The target was the head-tail adaptor of Streptococcus prophage LambdaSa04.

Target sequence: MKIAPLSKRVFFEKRVIVKDAIGNESSQWQQLFSRWCSCKVLLETEGTTTVMVKNIHQLRFTLRYDSSIRELDSQTTRLRFEDKFYNIKAIDSLTYPQEIILIDATEEVQYANN

Starting antibody Fv, with each chain numbered sequentially: VH: QVQLQESGPGLVKPSETLSLTCTVSGFSVSSYDLHWVRQAPGKGLEWLGVIEESGRTHYNTPFTSRLTISVDTSKNQFSLKLSSVTAADTAVYYCARYDLSPFDHWGQGTLVTVSS VL: EIVLTQSPDFQSVTPKEKVTITCRASQSVYSDLHWYQQKPDQSPKLLIKHATTLESGIPSRFSGSGSGTDFTLTINSLEAEDAATYYCQQGESLPLTFGQGTKLEIK

Folding the sequences together gives this model.
Amino acid sequence: MKIAPLSKRVFFEKRVIVKDAIGNESSQWQQLFSRWCSCKVLLETEGTTTVMVKNIHQLRFTLRYDSSIRELDSQTTRLRFEDKFYNIKAIDSLTYPQEIILIDATEEVQYANN
Amino acid sequence: QVQLQESGPGLVKPSETLSLTCTVSGFSVSSYDLHWVRQAPGKGLEWLGVIEESGRTHYNTPFTSRLTISVDTSKNQFSLKLSSVTAADTAVYYCARYDLSPFDHWGQGTLVTVSS
Amino acid sequence: EIVLTQSPDFQSVTPKEKVTITCRASQSVYSDLHWYQQKPDQSPKLLIKHATTLESGIPSRFSGSGSGTDFTLTINSLEAEDAATYYCQQGESLPLTFGQGTKLEIK
């Protein structure tokens, strides 16, 4: 399998819970690290809301093997790539063990508060 | 606490190999992407290459045949070798760290002169 | 390779004046555009990261704006210590590239 050059930068962010001065909890995204990757579009679908139609991308990120990525909690980690956020759907560290990690992620749809 | 410091010979003869070492403290070389950047006298900044935390390297196109970046985790150091140098390789050489912030930490730089 | 073109190459400025420096990328770098200051015989110093975010410890008279291909560094009230060469740098794709630099001098 030939791999595209890993020439783009992707940022990993973790959801963390923070408290304000009066004890209210909220979630924030904390940057963890960034990596060089290549990326291809798996699927472009038209997302709909009550207000507008918007294109949503599903992407596959190809990265070199990295134990920090293998150990991520995909439920609390998201990607930032080219000014957009992506929710992790799958991390494949097994198909090309010790060589390549594949991450499938779906563009996060941003809505105004309802 | 994060510090990077370049070291190596300041004078190299043409056709020989330029060899530099960057000693880091305050972080592990195995945890960050580590870069070399140079600046010819009176000129701008030129990116040379990176060694990823995994040990993989990426070199700028003009240098792919002459440049080697390597890491020594036991000494917390990484190094640059540039073979077959000419006067055009005379420059200040910087090592630098890049991660969530872009180049936020640089070494002080070391001038390498290529001359007979 | 993404080429960054700065303007102007050189500017001589009176203290307290506003200075703007532009950086144009040959293709979109989104927000992955960074600004550095370099004084003579010193290593570069990060000023602005990701187009608009001021690095810790940098005076608030520095600001950055733009996205995509067109970016601006602004110094709102020039101080004497701001005499330096300024570089933009893109982090969107390898190879990483710098602008050619803008030299500021004080009149």

All structures and binding changes described here were predicted by computation, not measured.

## Step 1: heavy D33E and light L96Y

Taken together, heavy D33E and light L96Y were predicted to disfavor binding. Heavy Asp33 had formed a salt bridge with target Arg9 and a hydrogen bond with target Trp36, against which light Leu96 also rested. The larger side chains may have crowded this spot, but the variant could not be placed reliably on the target and was dropped.

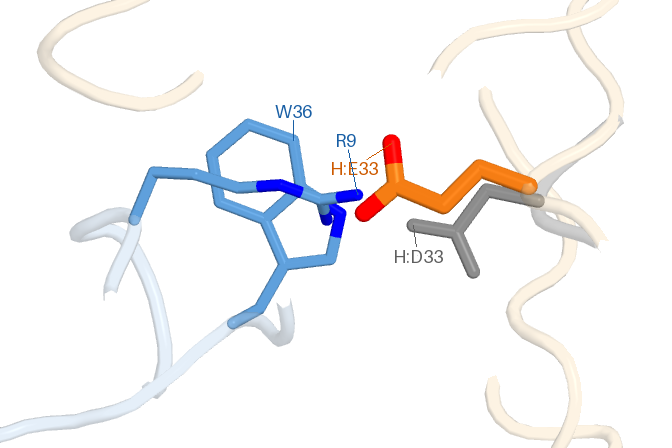
Heavy D33E overlaid on the parent's pose, with the old side chain gray, the new one orange, and target Arg9 and Trp36 blue. Only one of the repeated predictions is pictured each time, with dashes for its possible hydrogen bonds; only those that persist from model to model count as bonds in the text.

## Step 2: heavy R56S and light E92T

For the heavy R56S and light E92T variant, predicted affinity improved. Heavy Arg56 had sat beside target Arg64, and light Glu92 beside target Glu82. The small, neutral replacements made only slight contact, so relief from like-charge repulsion probably outweighed losing Glu92's salt bridge to target Lys8. Both swaps entered the parent sequence.

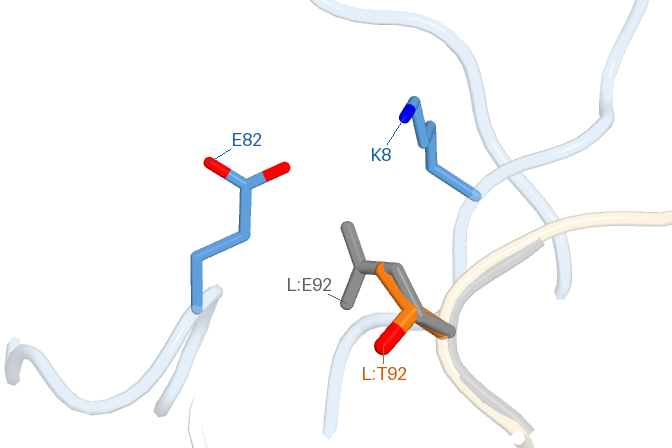
Light E92T with target Lys8 and Glu82.

## Step 3: heavy D99E and light L94V

With heavy D99E and light L94V, the modelled grip was far looser than before. Heavy Asp99 had paired with target Arg9 and hydrogen-bonded to Ser34, while light Leu94 lay against target Ser7 and Trp36. No dependable pose emerged, which suggested that even conservative changes could spoil the fit at one or both sites.

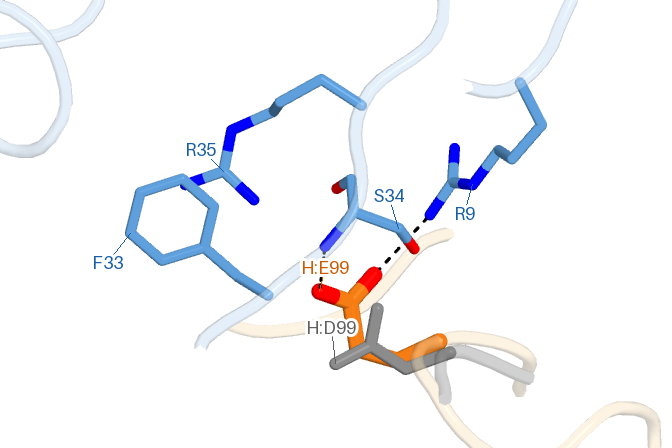
Heavy D99E with target Arg9, Phe33, Ser34 and Arg35.

## Step 4: heavy E53Q and H58Y

As a pair, heavy E53Q and H58Y appeared to favor binding in the model. Position 53 gave up its salt bridge to target Arg35, and position 58 exchanged packing against target Leu6 for a glancing contact with Ser7. Those changes hardly explained the gain, though a new salt bridge from heavy Glu52 to target Arg64 may have helped. Both swaps were kept.

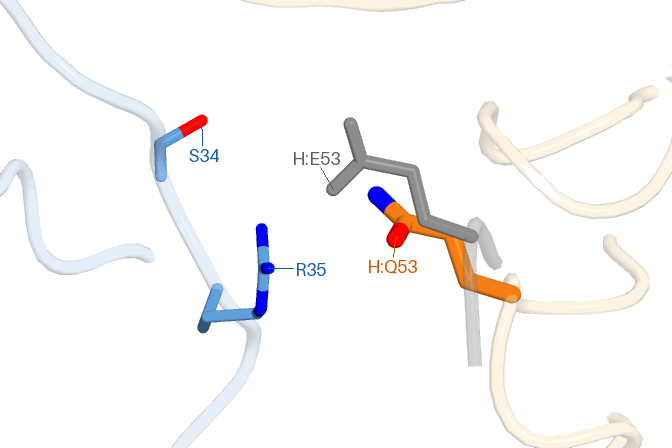
Heavy E53Q with target Ser34 and Arg35.

## Step 5: heavy Y98D

For the heavy Y98D variant, computed affinity improved greatly. Tyr98, in CDR-H3, had made no lasting target contact, whereas Asp98 formed a salt bridge with target Arg9, the likely source of the gain. Heavy Glu52 also shifted from target Arg64 toward Arg35 and the Trp36 backbone, while heavy Asp33 and Ser56 lost hydrogen bonds. Asp98 joined the parent sequence.

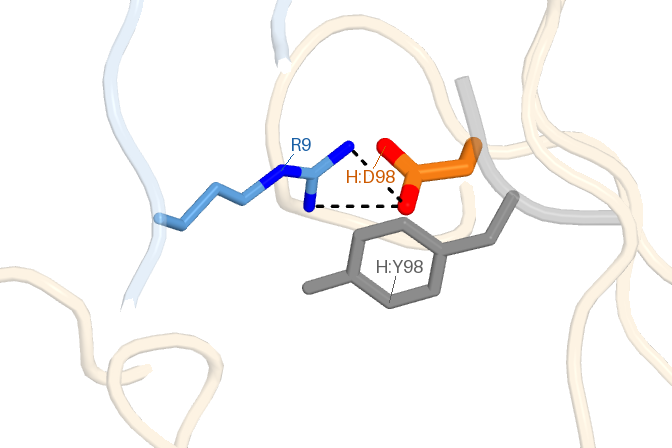
Heavy Y98D with target Arg9.

## Step 6: heavy Y58E and light S31R

The heavy Y58E and light S31R variant's predicted grip was much looser. Heavy Tyr58 had by now settled against target Leu6, Trp36 and Arg64, and light Ser31 hydrogen-bonded to target Asp83. The replacements formed salt bridges with Arg64 and Asp83 respectively, but these apparently could not make up for the lost aromatic packing and hydrogen bonds. Neither was kept.

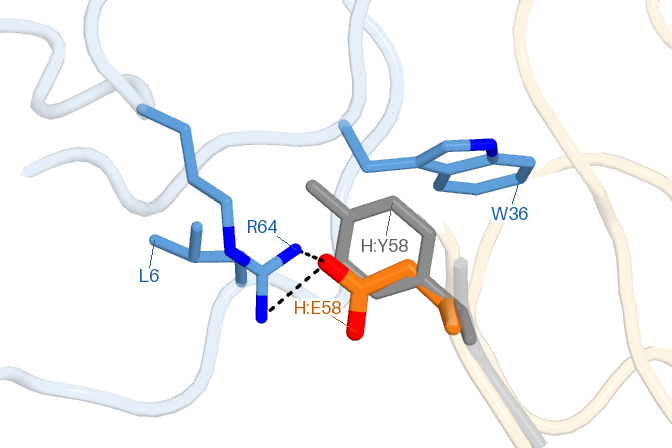
Heavy Y58E with target Leu6, Trp36 and Arg64.

## Step 7: light L94I and L96T

Together, light L94I and L96T were predicted to disfavor binding. Ile94 preserved the backbone hydrogen bond to target Ser7 and the packing against Ser7 and Trp36, while Thr96 lost leucine's faint contact with Trp36. A less snug hydrophobic fit around that ring was a plausible cause. Both leucines stayed.

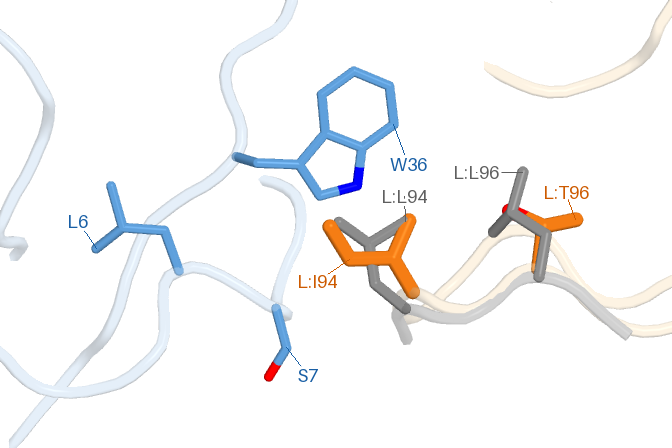
Light L94I and L96T with target Leu6, Ser7 and Trp36.

## Step 8: heavy E52K and S56F

For the heavy E52K and S56F variant, predicted affinity held about steady. Lys52 lost glutamate's salt bridge to target Arg35 but stayed against Trp36 and hydrogen-bonded to the Leu6 backbone. Phe56 leaned on target Arg64, as serine had. Heavy Asp33 traded its bridge to target Arg9 for a hydrogen bond to Trp36. Gains and losses seemed to cancel, and the parent sequence was retained.

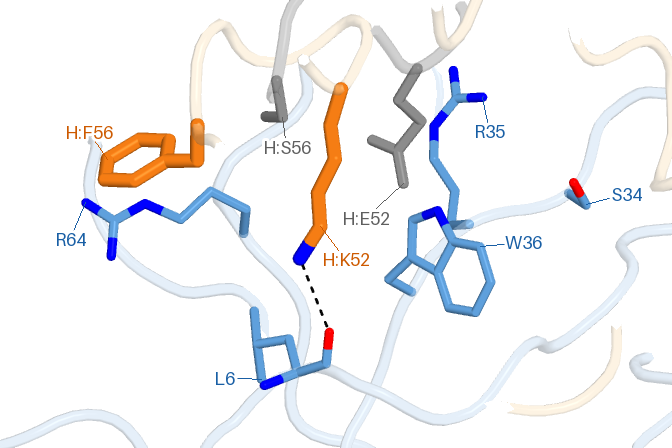
Heavy E52K and S56F with target Leu6, Arg35, Trp36 and Arg64.

## Step 9: light T92E and L94D

With light T92E and L94D, the computed grip was far looser. Glu92 made a backbone hydrogen bond with target Arg9 but put negative charge back beside Glu82. Asp94 retained leucine's contacts, though holding a carboxylate against target Trp36 probably carried a desolvation cost. Heavy Asp33 also lost its bridge to target Arg9, and the pair was discarded.

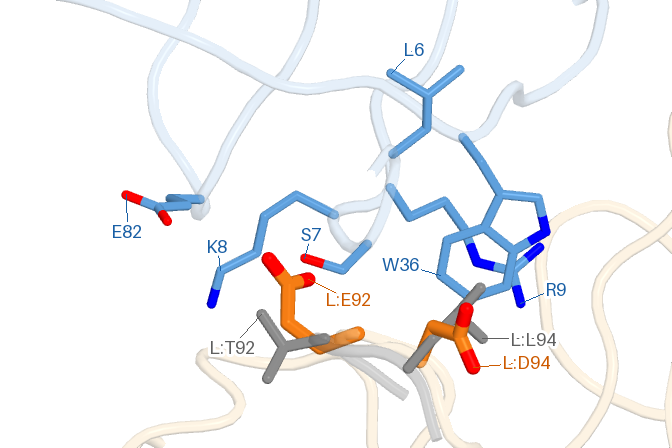
Light L94D and T92E with target Ser7, Arg9, Trp36 and Glu82.

## Step 10: light Y30F and L94D

In combination, light Y30F and L94D appeared to disfavor modelled binding strongly. Phe30 still lay against target Glu82 and Asp83 but lacked the hydroxyl that had bonded to Glu82. Asp94 again sat against target Ser7 and Trp36. A second large drop cast suspicion on that aspartate, although it was never tested alone.

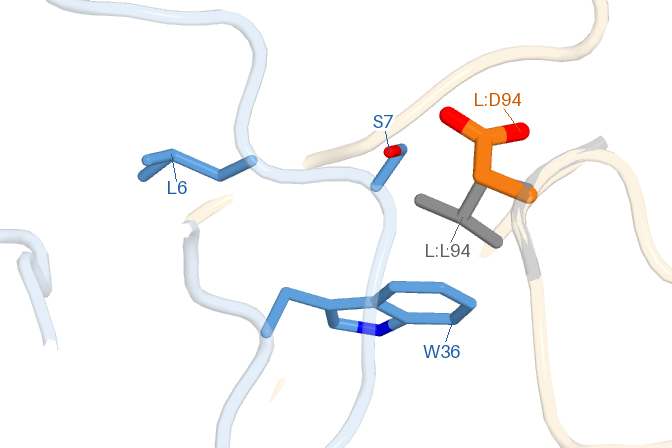
Light L94D with target Leu6, Ser7 and Trp36.

## Step 11: heavy S54D and S101D

For the heavy S54D and S101D variant, expected affinity declined sharply. Asp101 turned a marginal contact into a salt bridge with target Arg9 and packing against Phe11. However, Asp54 lost serine's contact with target Arg35 and sat near Asp66, while light Asp32 came close to target Asp83. These repulsions may have outweighed the new bridge, and both serines stayed.

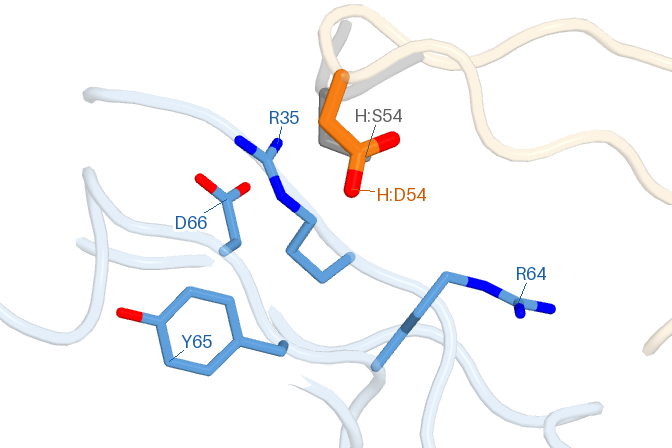
Heavy S54D with target Arg35, Arg64, Tyr65 and Asp66.

## Step 12: heavy D33Y and light S31F

The heavy D33Y and light S31F variant's predicted grip was much looser than the parent's. Bulky rings replaced heavy Asp33, which had paired with target Arg9, and light Ser31, which had hydrogen-bonded to target Asp83. Lost polar contacts or crowding could have been responsible, but there was no trustworthy pose to check.

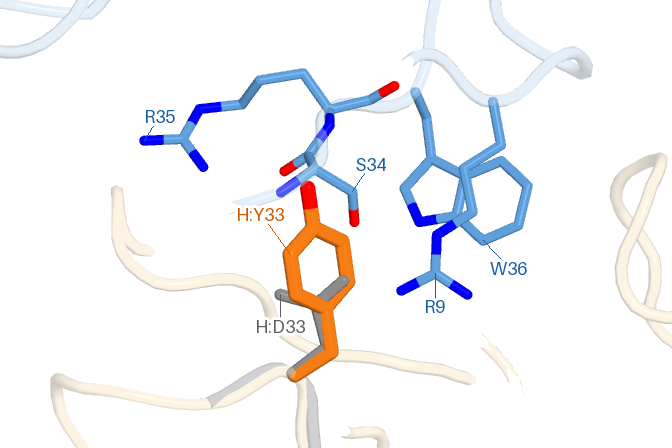
Heavy D33Y overlaid on the parent's pose, with target Arg9, Ser34, Arg35 and Trp36.

## Step 13: heavy T57I

Taken on its own, heavy T57I appeared binding-neutral in the prediction. Both residues hydrogen-bonded to target Arg64 through their backbone, which probably explained why the side chain mattered little. The parent sequence kept threonine.

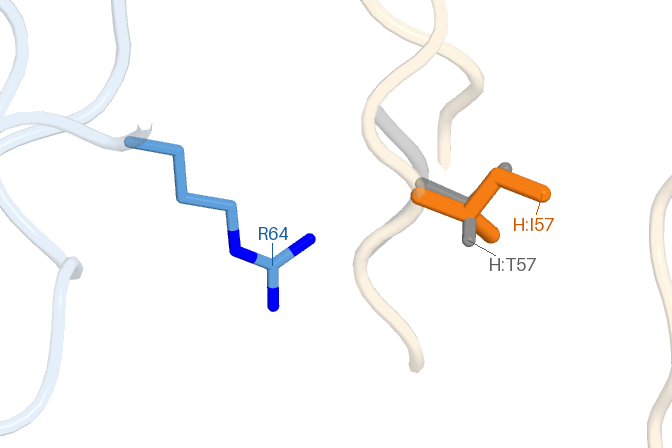
Heavy T57I with target Arg64.

## Step 14: heavy D33W and light L94Q

For the heavy D33W and light L94Q variant, computed affinity fell steeply. Heavy Trp33 spread across target Arg9, Ser34, Arg35 and Trp36 and hydrogen-bonded to Ser34, but the Arg9 salt bridge was gone. Light Gln94 kept leucine's contacts and added a hydrogen bond to the target's Leu6 backbone. The additions apparently failed to offset the lost charge pairing, the greater polarity at light 94, or the contacts lost in CDR-H2.

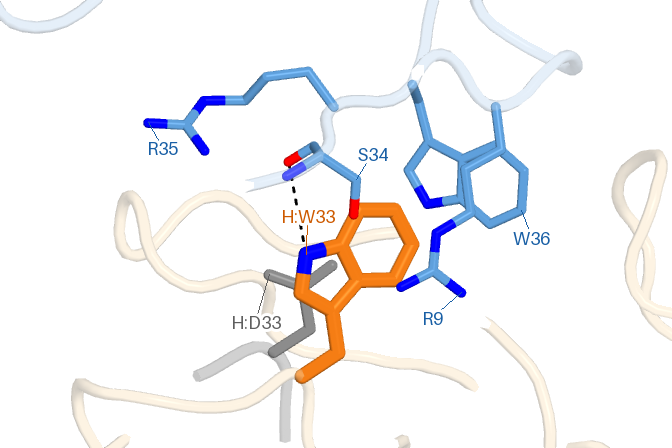
Heavy D33W with target Arg9, Ser34, Arg35 and Trp36.

## Step 15: light G91M

The light G91M variant's modelled grip was neither appreciably tighter nor looser. Like glycine, methionine only grazed target Arg9 and Trp36. Light Ser93 gained a hydrogen bond to the target's Ser7 backbone and light Leu96 packed against Trp36, but without evident benefit, so the swap was left out.

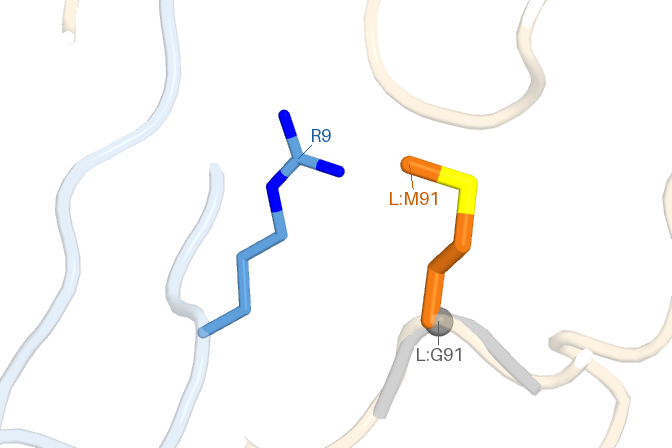
Light G91M with target Arg9.

## The resulting design

The best design came from step 5 and was predicted to bind far better than the start. It carried heavy E53Q, R56S, H58Y and Y98D, plus light E92T.

Final sequence: VH: QVQLQESGPGLVKPSETLSLTCTVSGFSVSSYDLHWVRQAPGKGLEWLGVIEQSGSTYYNTPFTSRLTISVDTSKNQFSLKLSSVTAADTAVYYCARDDLSPFDHWGQGTLVTVSS VL: EIVLTQSPDFQSVTPKEKVTITCRASQSVYSDLHWYQQKPDQSPKLLIKHATTLESGIPSRFSGSGSGTDFTLTINSLEAEDAATYYCQQGTSLPLTFGQGTKLEIK

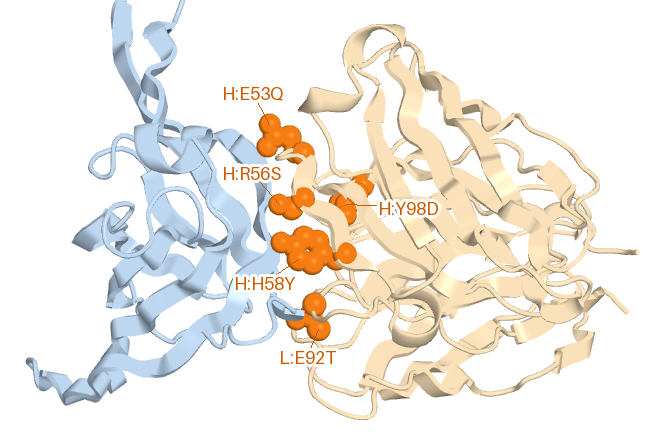
The final complex, with the target pale blue, the binder pale orange, and side chains that differ from the start as orange spheres.

## What the predictions favored

The predictions favored short acidic side chains at heavy 33 and 98, both paired with target Arg9; Y98D was the only gain traceable to a single swap. Around target Trp36, they favored hydrophobic packing from light Leu94 and heavy Tyr58. Light Tyr30 and Ser31 supplied hydrogen bonds to target Glu82 and Asp83, and heavy Leu100, never varied, covered target Phe11, Gln31 and Phe33. Heavy Glu52, Gln53 and Ser54 met target Arg35, although one variant tolerated lysine at 52.

Neutral residues were preferred at heavy 54, heavy 56 and light 92, near target Asp66, Arg64 and Glu82 respectively. The changes to avoid appeared to be like charges at those sites, larger residues at heavy 33, and polar or charged ones at light 94, though these lessons all came from paired swaps. An added salt bridge did not guarantee better predicted binding when packing was lost or repulsion arose elsewhere.